The target is the phosphocarrier protein HPr from Desulfovibrionales.

Target sequence: MDTQTNVSETQRQYLTRRVCVVNELGLHARPAARLAQEAQKFSSRILLKAGAQEVDAKSILDILTLAARNGCGLEIMASGEDAAQAVEHLARLFRTKFQEG

Starting binder sequence: SNEDIKNKIADFVAEKYAEKISDRPAVKKVLADPELKKQFIANLKKLSSMLLKNVGNVDAVQKFIDQKTPEDAKLLRLMFKDGKELYDKYIKN

Predicted structure:
Amino acid sequence: MDTQTNVSETQRQYLTRRVCVVNELGLHARPAARLAQEAQKFSSRILLKAGAQEVDAKSILDILTLAARNGCGLEIMASGEDAAQAVEHLARLFRTKFQEG
Amino acid sequence: SNEDIKNKIADFVAEKYAEKISDRPAVKKVLADPELKKQFIANLKKLSSMLLKNVGNVDAVQKFIDQKTPEDAKLLRLMFKDGKELYDKYIKN
Repeated sequence: MDTQTNVSETQRQYLTRRVCVVNELGLHARPAARLAQEAQKFSSRILLKAGAQEVDAKSILDILTLAARNGCGLEIMASGEDAAQAVEHLARLFRTKFQEG
Repeated sequence: SNEDIKNKIADFVAEKYAEKISDRPAVKKVLADPELKKQFIANLKKLSSMLLKNVGNVDAVQKFIDQKTPEDAKLLRLMFKDGKELYDKYIKN
């Protein structure tokens, strides 16, 4: 099933998950640093998409360019052996406000 | 106060280096949109402030920076170096 829908040619296939920025101050330096740190634990290629902008989820500087405010919807996109685990782990960070209390 | 001076140093360094990362595709896009640019600069100022808050523990800051992607670490080293030099000049004296 996943081999037919996710990898049909040489093109990269992504698992995607919609998330929301619920931090009152948005995806600022501290949560962005945590997100990049956690994303780097996975071998998958991981992107964050906000509208037309796609950035590398493993780069704190790229994440900051999203300028994602409270209430912003994003897509987590991952491709690789651990993509499903990466998507779920990172989505949990968004739900728990990057453990900022 | 010293906290006010630290914040001014952090802001100055962030603004200086915002221009130096403009060759990244994501940054080019954000700099073309005034609202996104304003928020991006604000976020970069907070990152600069976070580094400078730890200026007394250089080893910890360098370890944090070394764990970033090579491209990010390169820029962050320059930001911290400049911020620490200004901190030493205007606060430590």

Every structure here was computed, and every binding outcome is a prediction drawn from a modelled interface, not a measurement.

## Candidate 1: V30E

Given V30E, the binder was predicted to bind far worse. In the starting design, V30 on binder helix 2 rested against target T65, whereas the variant could not be placed reliably on the target. Glutamate probably suffered from bringing a charge into a snug contact suited to a nonpolar side chain. The start remained the working design.

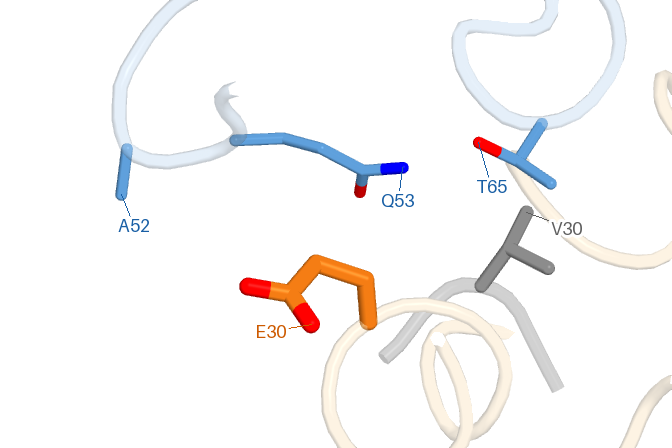
V30E laid onto the earlier pose near target A52, Q53 and T65, with the old side chain gray, the new one orange and target residues blue. Each close-up shows one of several predicted models, with close polar atoms joined by dashes; a bond that most other predictions lack is treated as absent in the text.

## Candidate 2: D72L

Predicted binding under D72L was severely impaired. D72, on binder helix 5, had hydrogen-bonded to target S59 and the backbone of I60 while lying against S59 and L61. The variant had no trustworthy pose. Leucine is close to aspartate in shape, but its side chain cannot accept hydrogen bonds, suggesting that this site depended on polar chemistry.

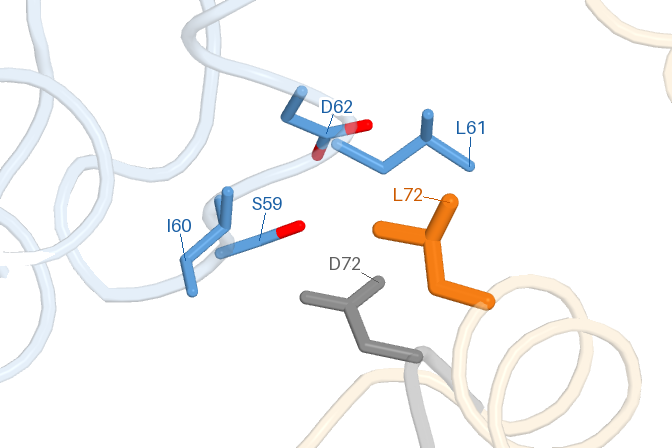
D72L beside target S59, I60, L61 and D62.

## Candidate 3: F40L+D72L

The F40L+D72L variant was compared with the working design, and its modelled binding was judged far worse. F40 on binder helix 3 had covered target L64 and T65, and D72 had supplied hydrogen bonds. No dependable pose emerged. Because D72L was already very damaging alone, this pair revealed little about position 40.

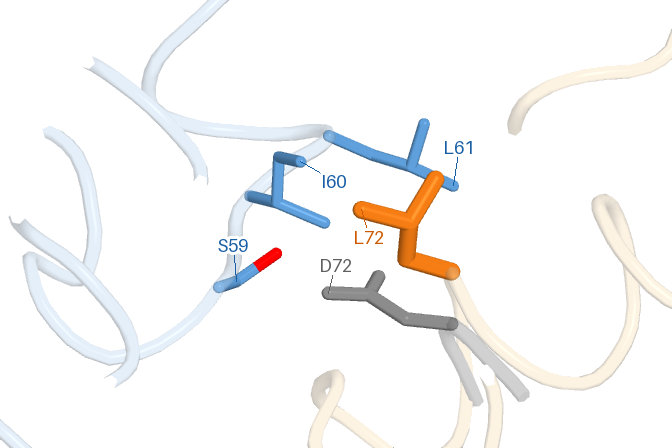
D72L laid onto the earlier pose, with target S59, I60 and L61.

## Candidate 4: L47Y

As a result of L47Y, predicted affinity decreased. L47 on binder helix 3 had nestled among target A29, I60 and L64, all nonpolar. The variant's placement was uncertain, but tyrosine's larger ring and polar hydroxyl plausibly fitted this patch less comfortably than leucine did.

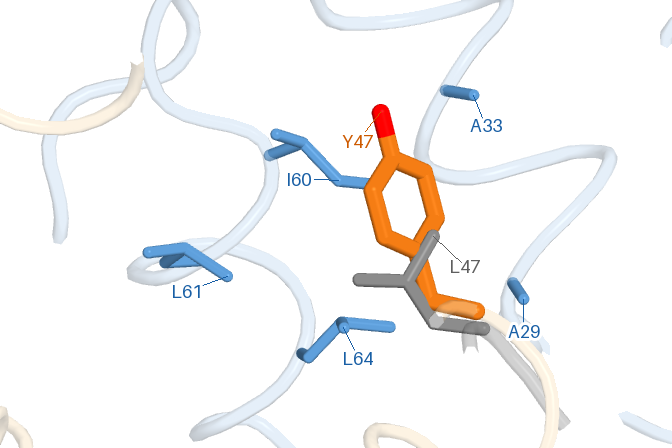
L47Y among target A29, A33, I60, L61 and L64.

## Candidate 5: A26L+L36Y

With A26L+L36Y, the binder was expected to bind much more weakly. A26 on binder helix 2 had touched target T65 and hydrogen-bonded through its backbone to Q53, while L36 on binder helix 3 had met target A67. Both swaps added bulk, which may have held the helices away from the target. With no reliable pose and two simultaneous changes, neither could be blamed individually.

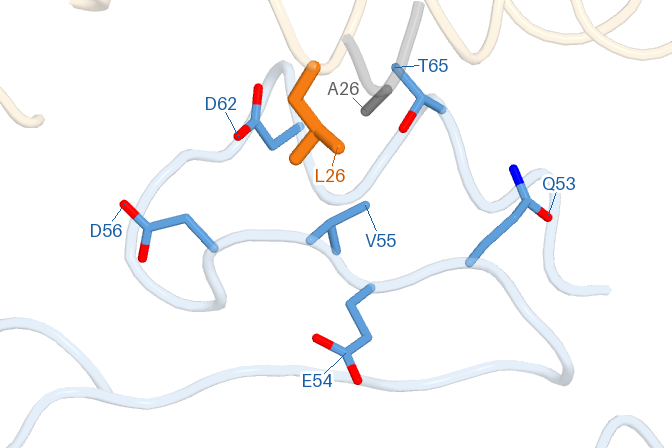
A26L with target Q53, E54, V55, D56, D62 and T65.

## Candidate 6: K46D

Computed binding under K46D was greatly improved. K46 on binder helix 3 had simply leaned on target H28. D46 instead hydrogen-bonded to H28 and to the backbone of target A29, and also sat against A29. Elsewhere, contact with target I60 was gained by binder D72 and lost by binder L47.

The likely explanation was that a short carboxylate can accept hydrogen bonds from a histidine and a backbone amide, which lysine's side chain cannot do. Nearby target R30 may also have favored a negative charge over a positive one. This candidate became the working design.

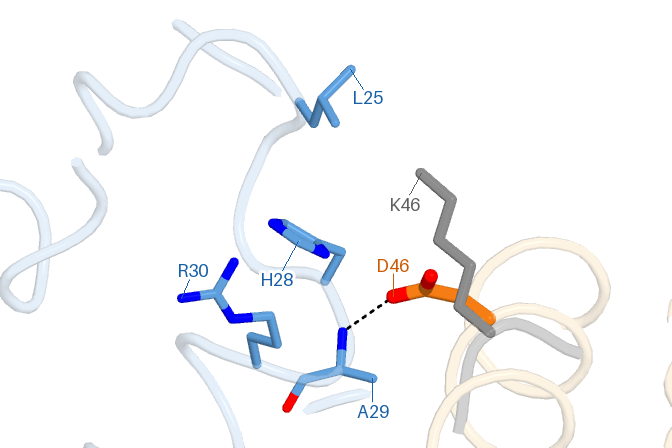
K46D near target L25, H28, A29 and R30.

## Candidate 7: D46N

Set against the new working design, D46N was judged a weaker binder in the prediction. Asparagine kept the hydrogen bonds to target H28 and the A29 backbone, along with the packing against A29, so the contacts alone did not explain the loss. Charge offered a plausible reason, since a neutral amide generally accepts hydrogen bonds less strongly than a carboxylate. D46 stayed.

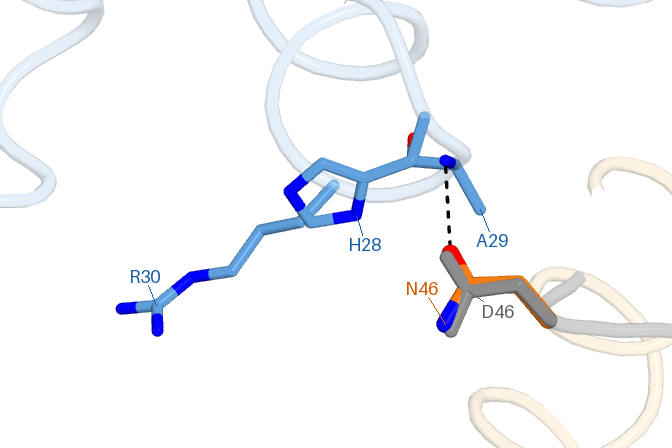
D46N beside target H28, A29 and R30.

## Candidate 8: F40L

F40L, this time on its own, lowered the predicted affinity. Phenylalanine had spanned target L64 and T65, but leucine reached only T65, and binder A26 lost its own contact with T65. Being hydrophobic was apparently not enough at this helix 3 position, where the breadth of the ring seemed to matter too.

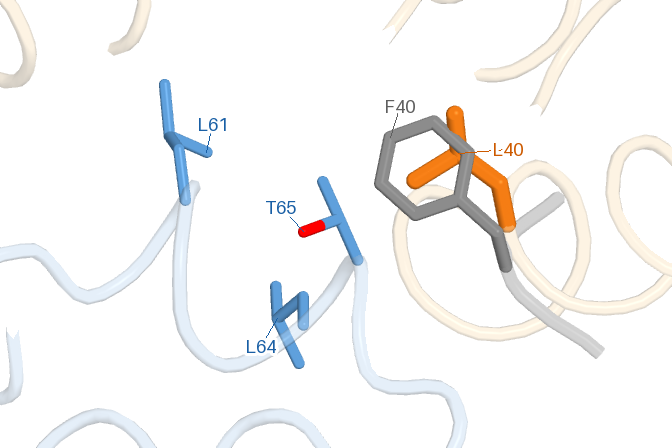
F40L with target L61, L64 and T65.

## Candidate 9: D46E

Given D46E, the binder was predicted to bind worse. Glutamate retained the charge and the hydrogen bonds to target H28 and A29, and even added one to the backbone of R30. However, neighboring binder L47 left target A29 and L64 for I60. The extra methylene may have preserved the polar contacts at the expense of nearby packing, so an added hydrogen bond was no guarantee of a gain.

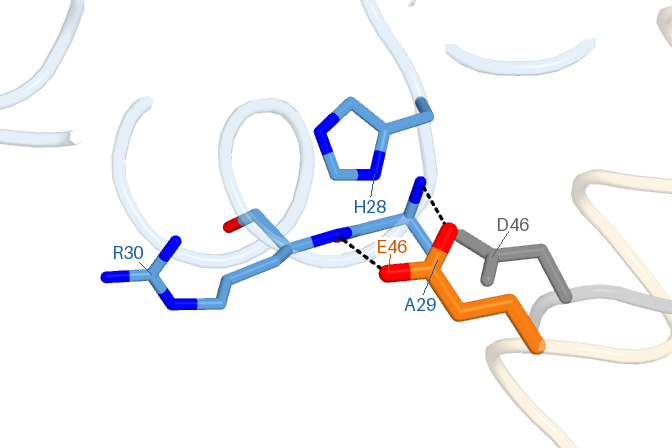
D46E next to target H28, A29 and R30.

## Candidate 10: R24Y+F40A

Modelled binding under R24Y+F40A was sharply impaired. R24, in a binder loop, had lain against target L61 and formed a salt bridge with D62. Tyrosine touched both but had no charge to offer. Binder A40 only grazed target L64 and A67, and binder V27 replaced A26 against target T65. Losing the ion pair and losing the aromatic packing could both have contributed, in unknown shares.

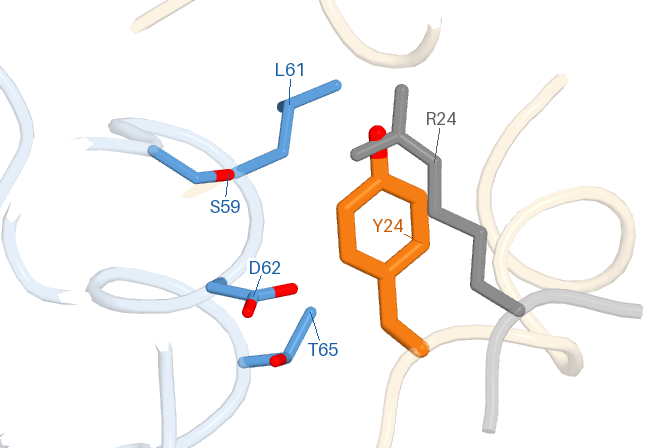
R24Y near target S59, L61, D62 and T65.

## Candidate 11: K29T+N43L

When K29T+N43L was weighed against the working design, its predicted binding was far worse. K29 on binder helix 2 had rested on target Q53, while threonine found no lasting contact. On binder helix 3, N43 had hydrogen-bonded to the backbone of target L64. Leucine gave up that bond and lay against target H28, L64 and A67. This wider packing, even with a new hydrogen bond from binder R24 to target S59, apparently failed to offset the losses from the two swaps.

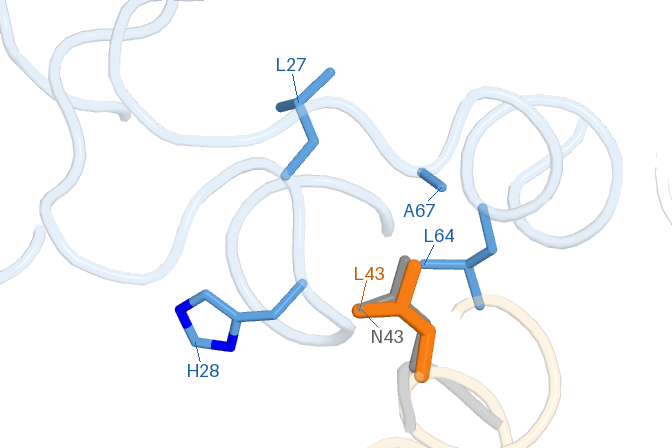
N43L among target L27, H28, L64 and A67.

## Candidate 12: L36V

As a result of L36V, computed affinity fell. Leucine had sat against target A67, whereas the shorter valine only brushed T65 and A67. Nearby contacts shifted as well: binder V27 took over from A26 at target T65, and binder V30 met target Q53. Position 36 probably needed more reach, and valine's branching near the backbone is also less favorable in a helix.

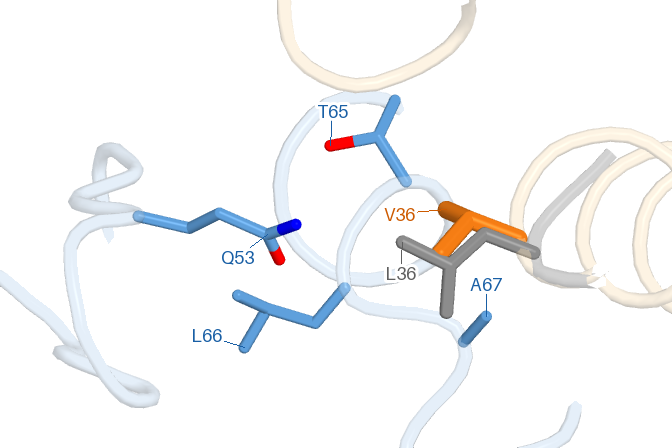
L36V with target Q53, T65, L66 and A67.

## Candidate 13: F64Y+D72Y

A binder carrying F64Y+D72Y was expected to bind far worse. F64 on binder helix 4 had touched target A33, but Y64 made no consistent contact. Binder Y72 lay against target A33 and I60 without aspartate's hydrogen bonds.

Binder E71 picked up the bonds to target S59 and the I60 backbone, and binder I21 reached target L61, yet D46 lost its hold on target H28 and A29. The pair thus seemed to shift the binder, restoring one polar site with a substitute while breaking the other.

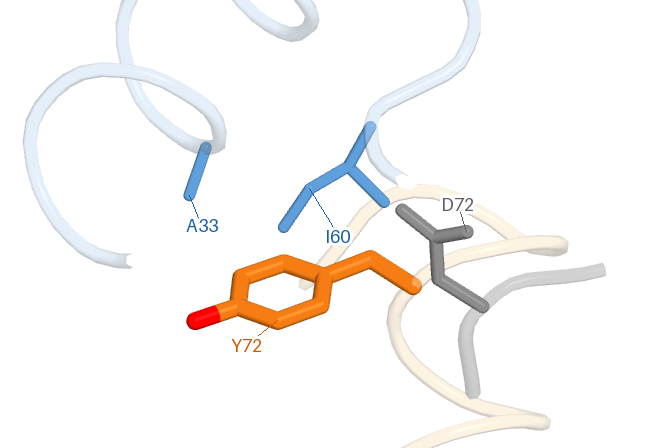
D72Y with target A33 and I60, the old binder laid onto the new pose.

## Candidate 14: A26Y+L47Q

Under A26Y+L47Q, predicted binding was heavily impaired, and no credible pose was found. Tyrosine may have crowded the spot where binder A26 approached target Q53 and T65. Glutamine put a polar amide where binder L47 had met the nonpolar target A29 and L64. Either swap, or both, could have caused the loss.

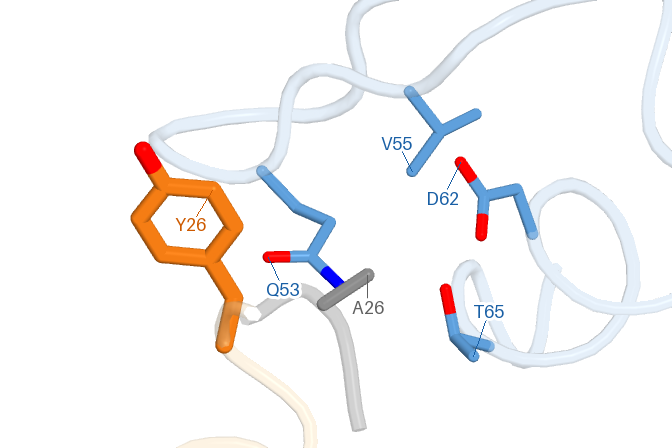
A26Y laid onto the earlier pose, near target Q53, V55, D62 and T65.

## Candidate 15: L75F

The L75F variant was compared with the working design, and its modelled binding was judged about equivalent. Both leucine and phenylalanine reached from binder helix 5 to target L61, and binder L47 regained contact with target I60. The position appeared to have room for a ring without benefiting from it, and the swap was not kept.

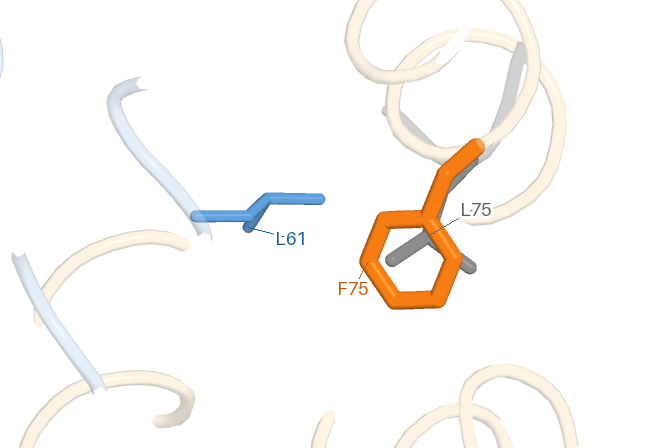
L75F beside target L61.

## Candidate 16: K29N+Q39Y

With K29N+Q39Y, predicted affinity declined. Asparagine barely reached target Q53, where binder K29 had rested. On binder helix 3, Y39 kept glutamine's contact with target A67 and extended to R69, while binder V27 gained target T65. As in candidate 11, shortening K29 accompanied a loss, but a second swap again left the cause open.

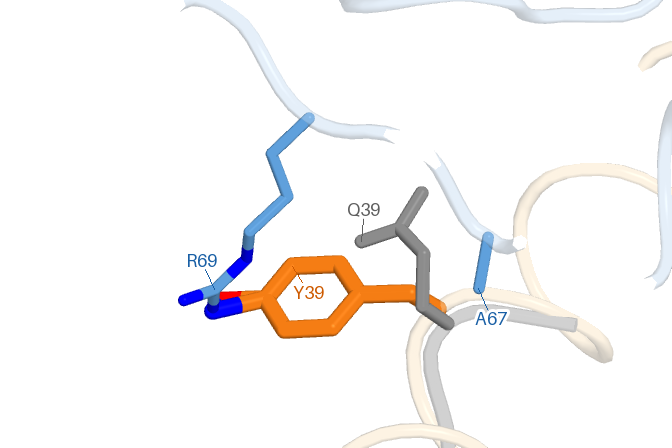
Q39Y with target A67 and R69.

## Candidate 17: L36K+L75V

Given L36K+L75V, the binder was predicted to bind better. Binder K36 still lay against target A67, and binder V75 against target L61. Two hydrogen bonds appeared elsewhere, from binder K29 to the backbone of target A52 and from binder Q39 to target R69.

Lysine's long hydrocarbon stem may have supplied the reach that valine lacked at position 36, and a small adjustment of the interface may have allowed the new bonds. Neither swap was tested alone, so the gain belonged to the pair. Both joined K46D in the working design.

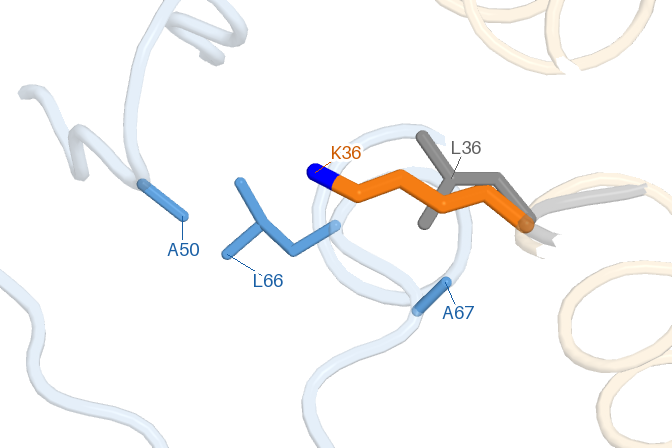
L36K near target A50, L66 and A67.

## Candidate 18: Q67Y+L76Y

Computed binding under Q67Y+L76Y was impaired. Position 67 on binder helix 4 only skimmed target Q40, before and after. On binder helix 5, L76 had hardly reached target I60, while Y76 pressed against I60 and L61 and hydrogen-bonded to the L61 backbone. Binder M50 also met target R30.

However, binder R24 lost both target L61 and its salt bridge with D62, and binder K29 lost its bond to target A52. The new contacts seemed to have displaced more valuable ones.

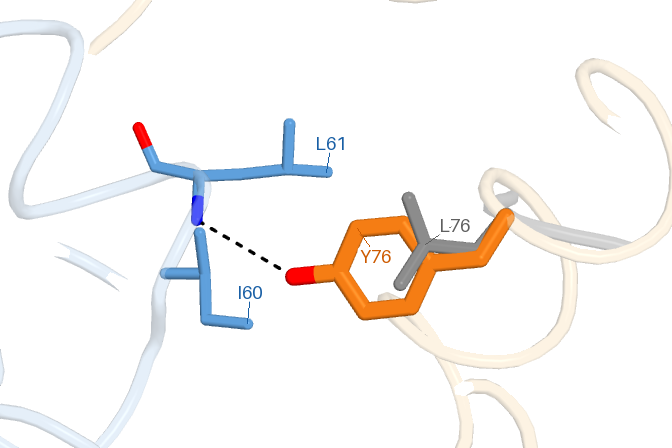
L76Y beside target I60 and L61.

## Candidate 19: A26E+K29E

Assessed against the working design, A26E+K29E was predicted to be a poorer binder. Binder E26 still touched target T65, but it lacked alanine's backbone bond to Q53 and placed a negative charge beside target D62. Binder E29 let go of target A52 and Q53. Binder R24 also lost target L61 and D62, and binder N43 lost its bond to target L64. Repulsion near D62 was a plausible contributor, although the swaps were not separated.

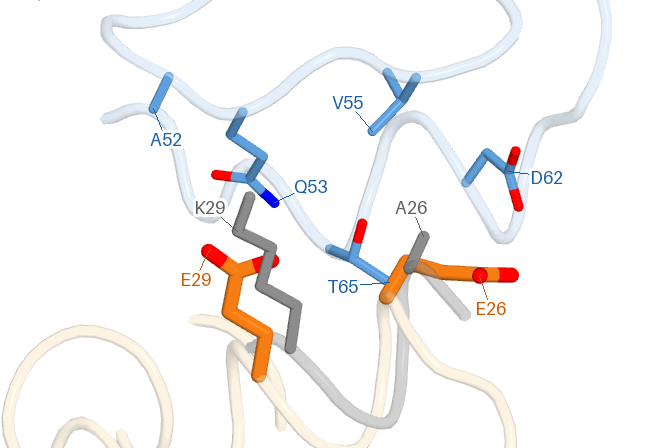
A26E+K29E with target A52, Q53, V55, D62 and T65.

## What the predictions favored

The best design was candidate 17, which differed from the start by L36K+K46D+L75V. It was predicted to bind far better than the start, and its interface was modelled with confidence.

Final binder sequence: SNEDIKNKIADFVAEKYAEKISDRPAVKKVLADPEKKKQFIANLKDLSSMLLKNVGNVDAVQKFIDQKTPEDAKVLRLMFKDGKELYDKYIKN

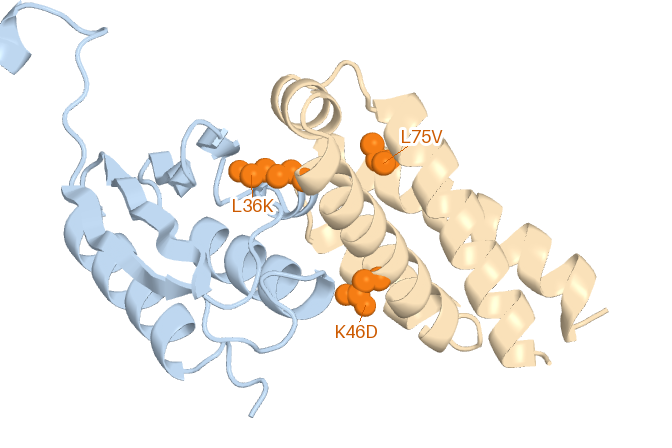
The whole final complex, with the target pale blue, the binder pale orange and the side chains that differ from the start as orange spheres.

Against this HPr, the predictions favored two binder aspartates that each engaged a target side chain and the adjacent backbone: D46 at target H28 and A29, and D72 at target S59 and I60. Both charge and length seemed to count at position 46, where aspartate outperformed lysine, asparagine and glutamate.

Nonpolar packing supported these anchors. Single swaps favored the binder's broad F40 ring over target L64 and T65, aliphatic L47 against target A29 and L64, and uncharged V30 at target T65. Binder position 36 appeared to need a chain long enough to reach target A67, such as leucine or lysine, while position 75 accepted hydrophobic side chains of several sizes against target L61.

Paired swaps gave less direct support for keeping the binder's R24 opposite target D62, a small residue at 26, a long lysine at 29, N43 bonded to the target L64 backbone, and F64 against target A33. Overall, the predictions argued against acidic residues on the contact face of binder helix 2, extra bulk at 26 or 47, and trading a hydrogen bond or salt bridge for more packing.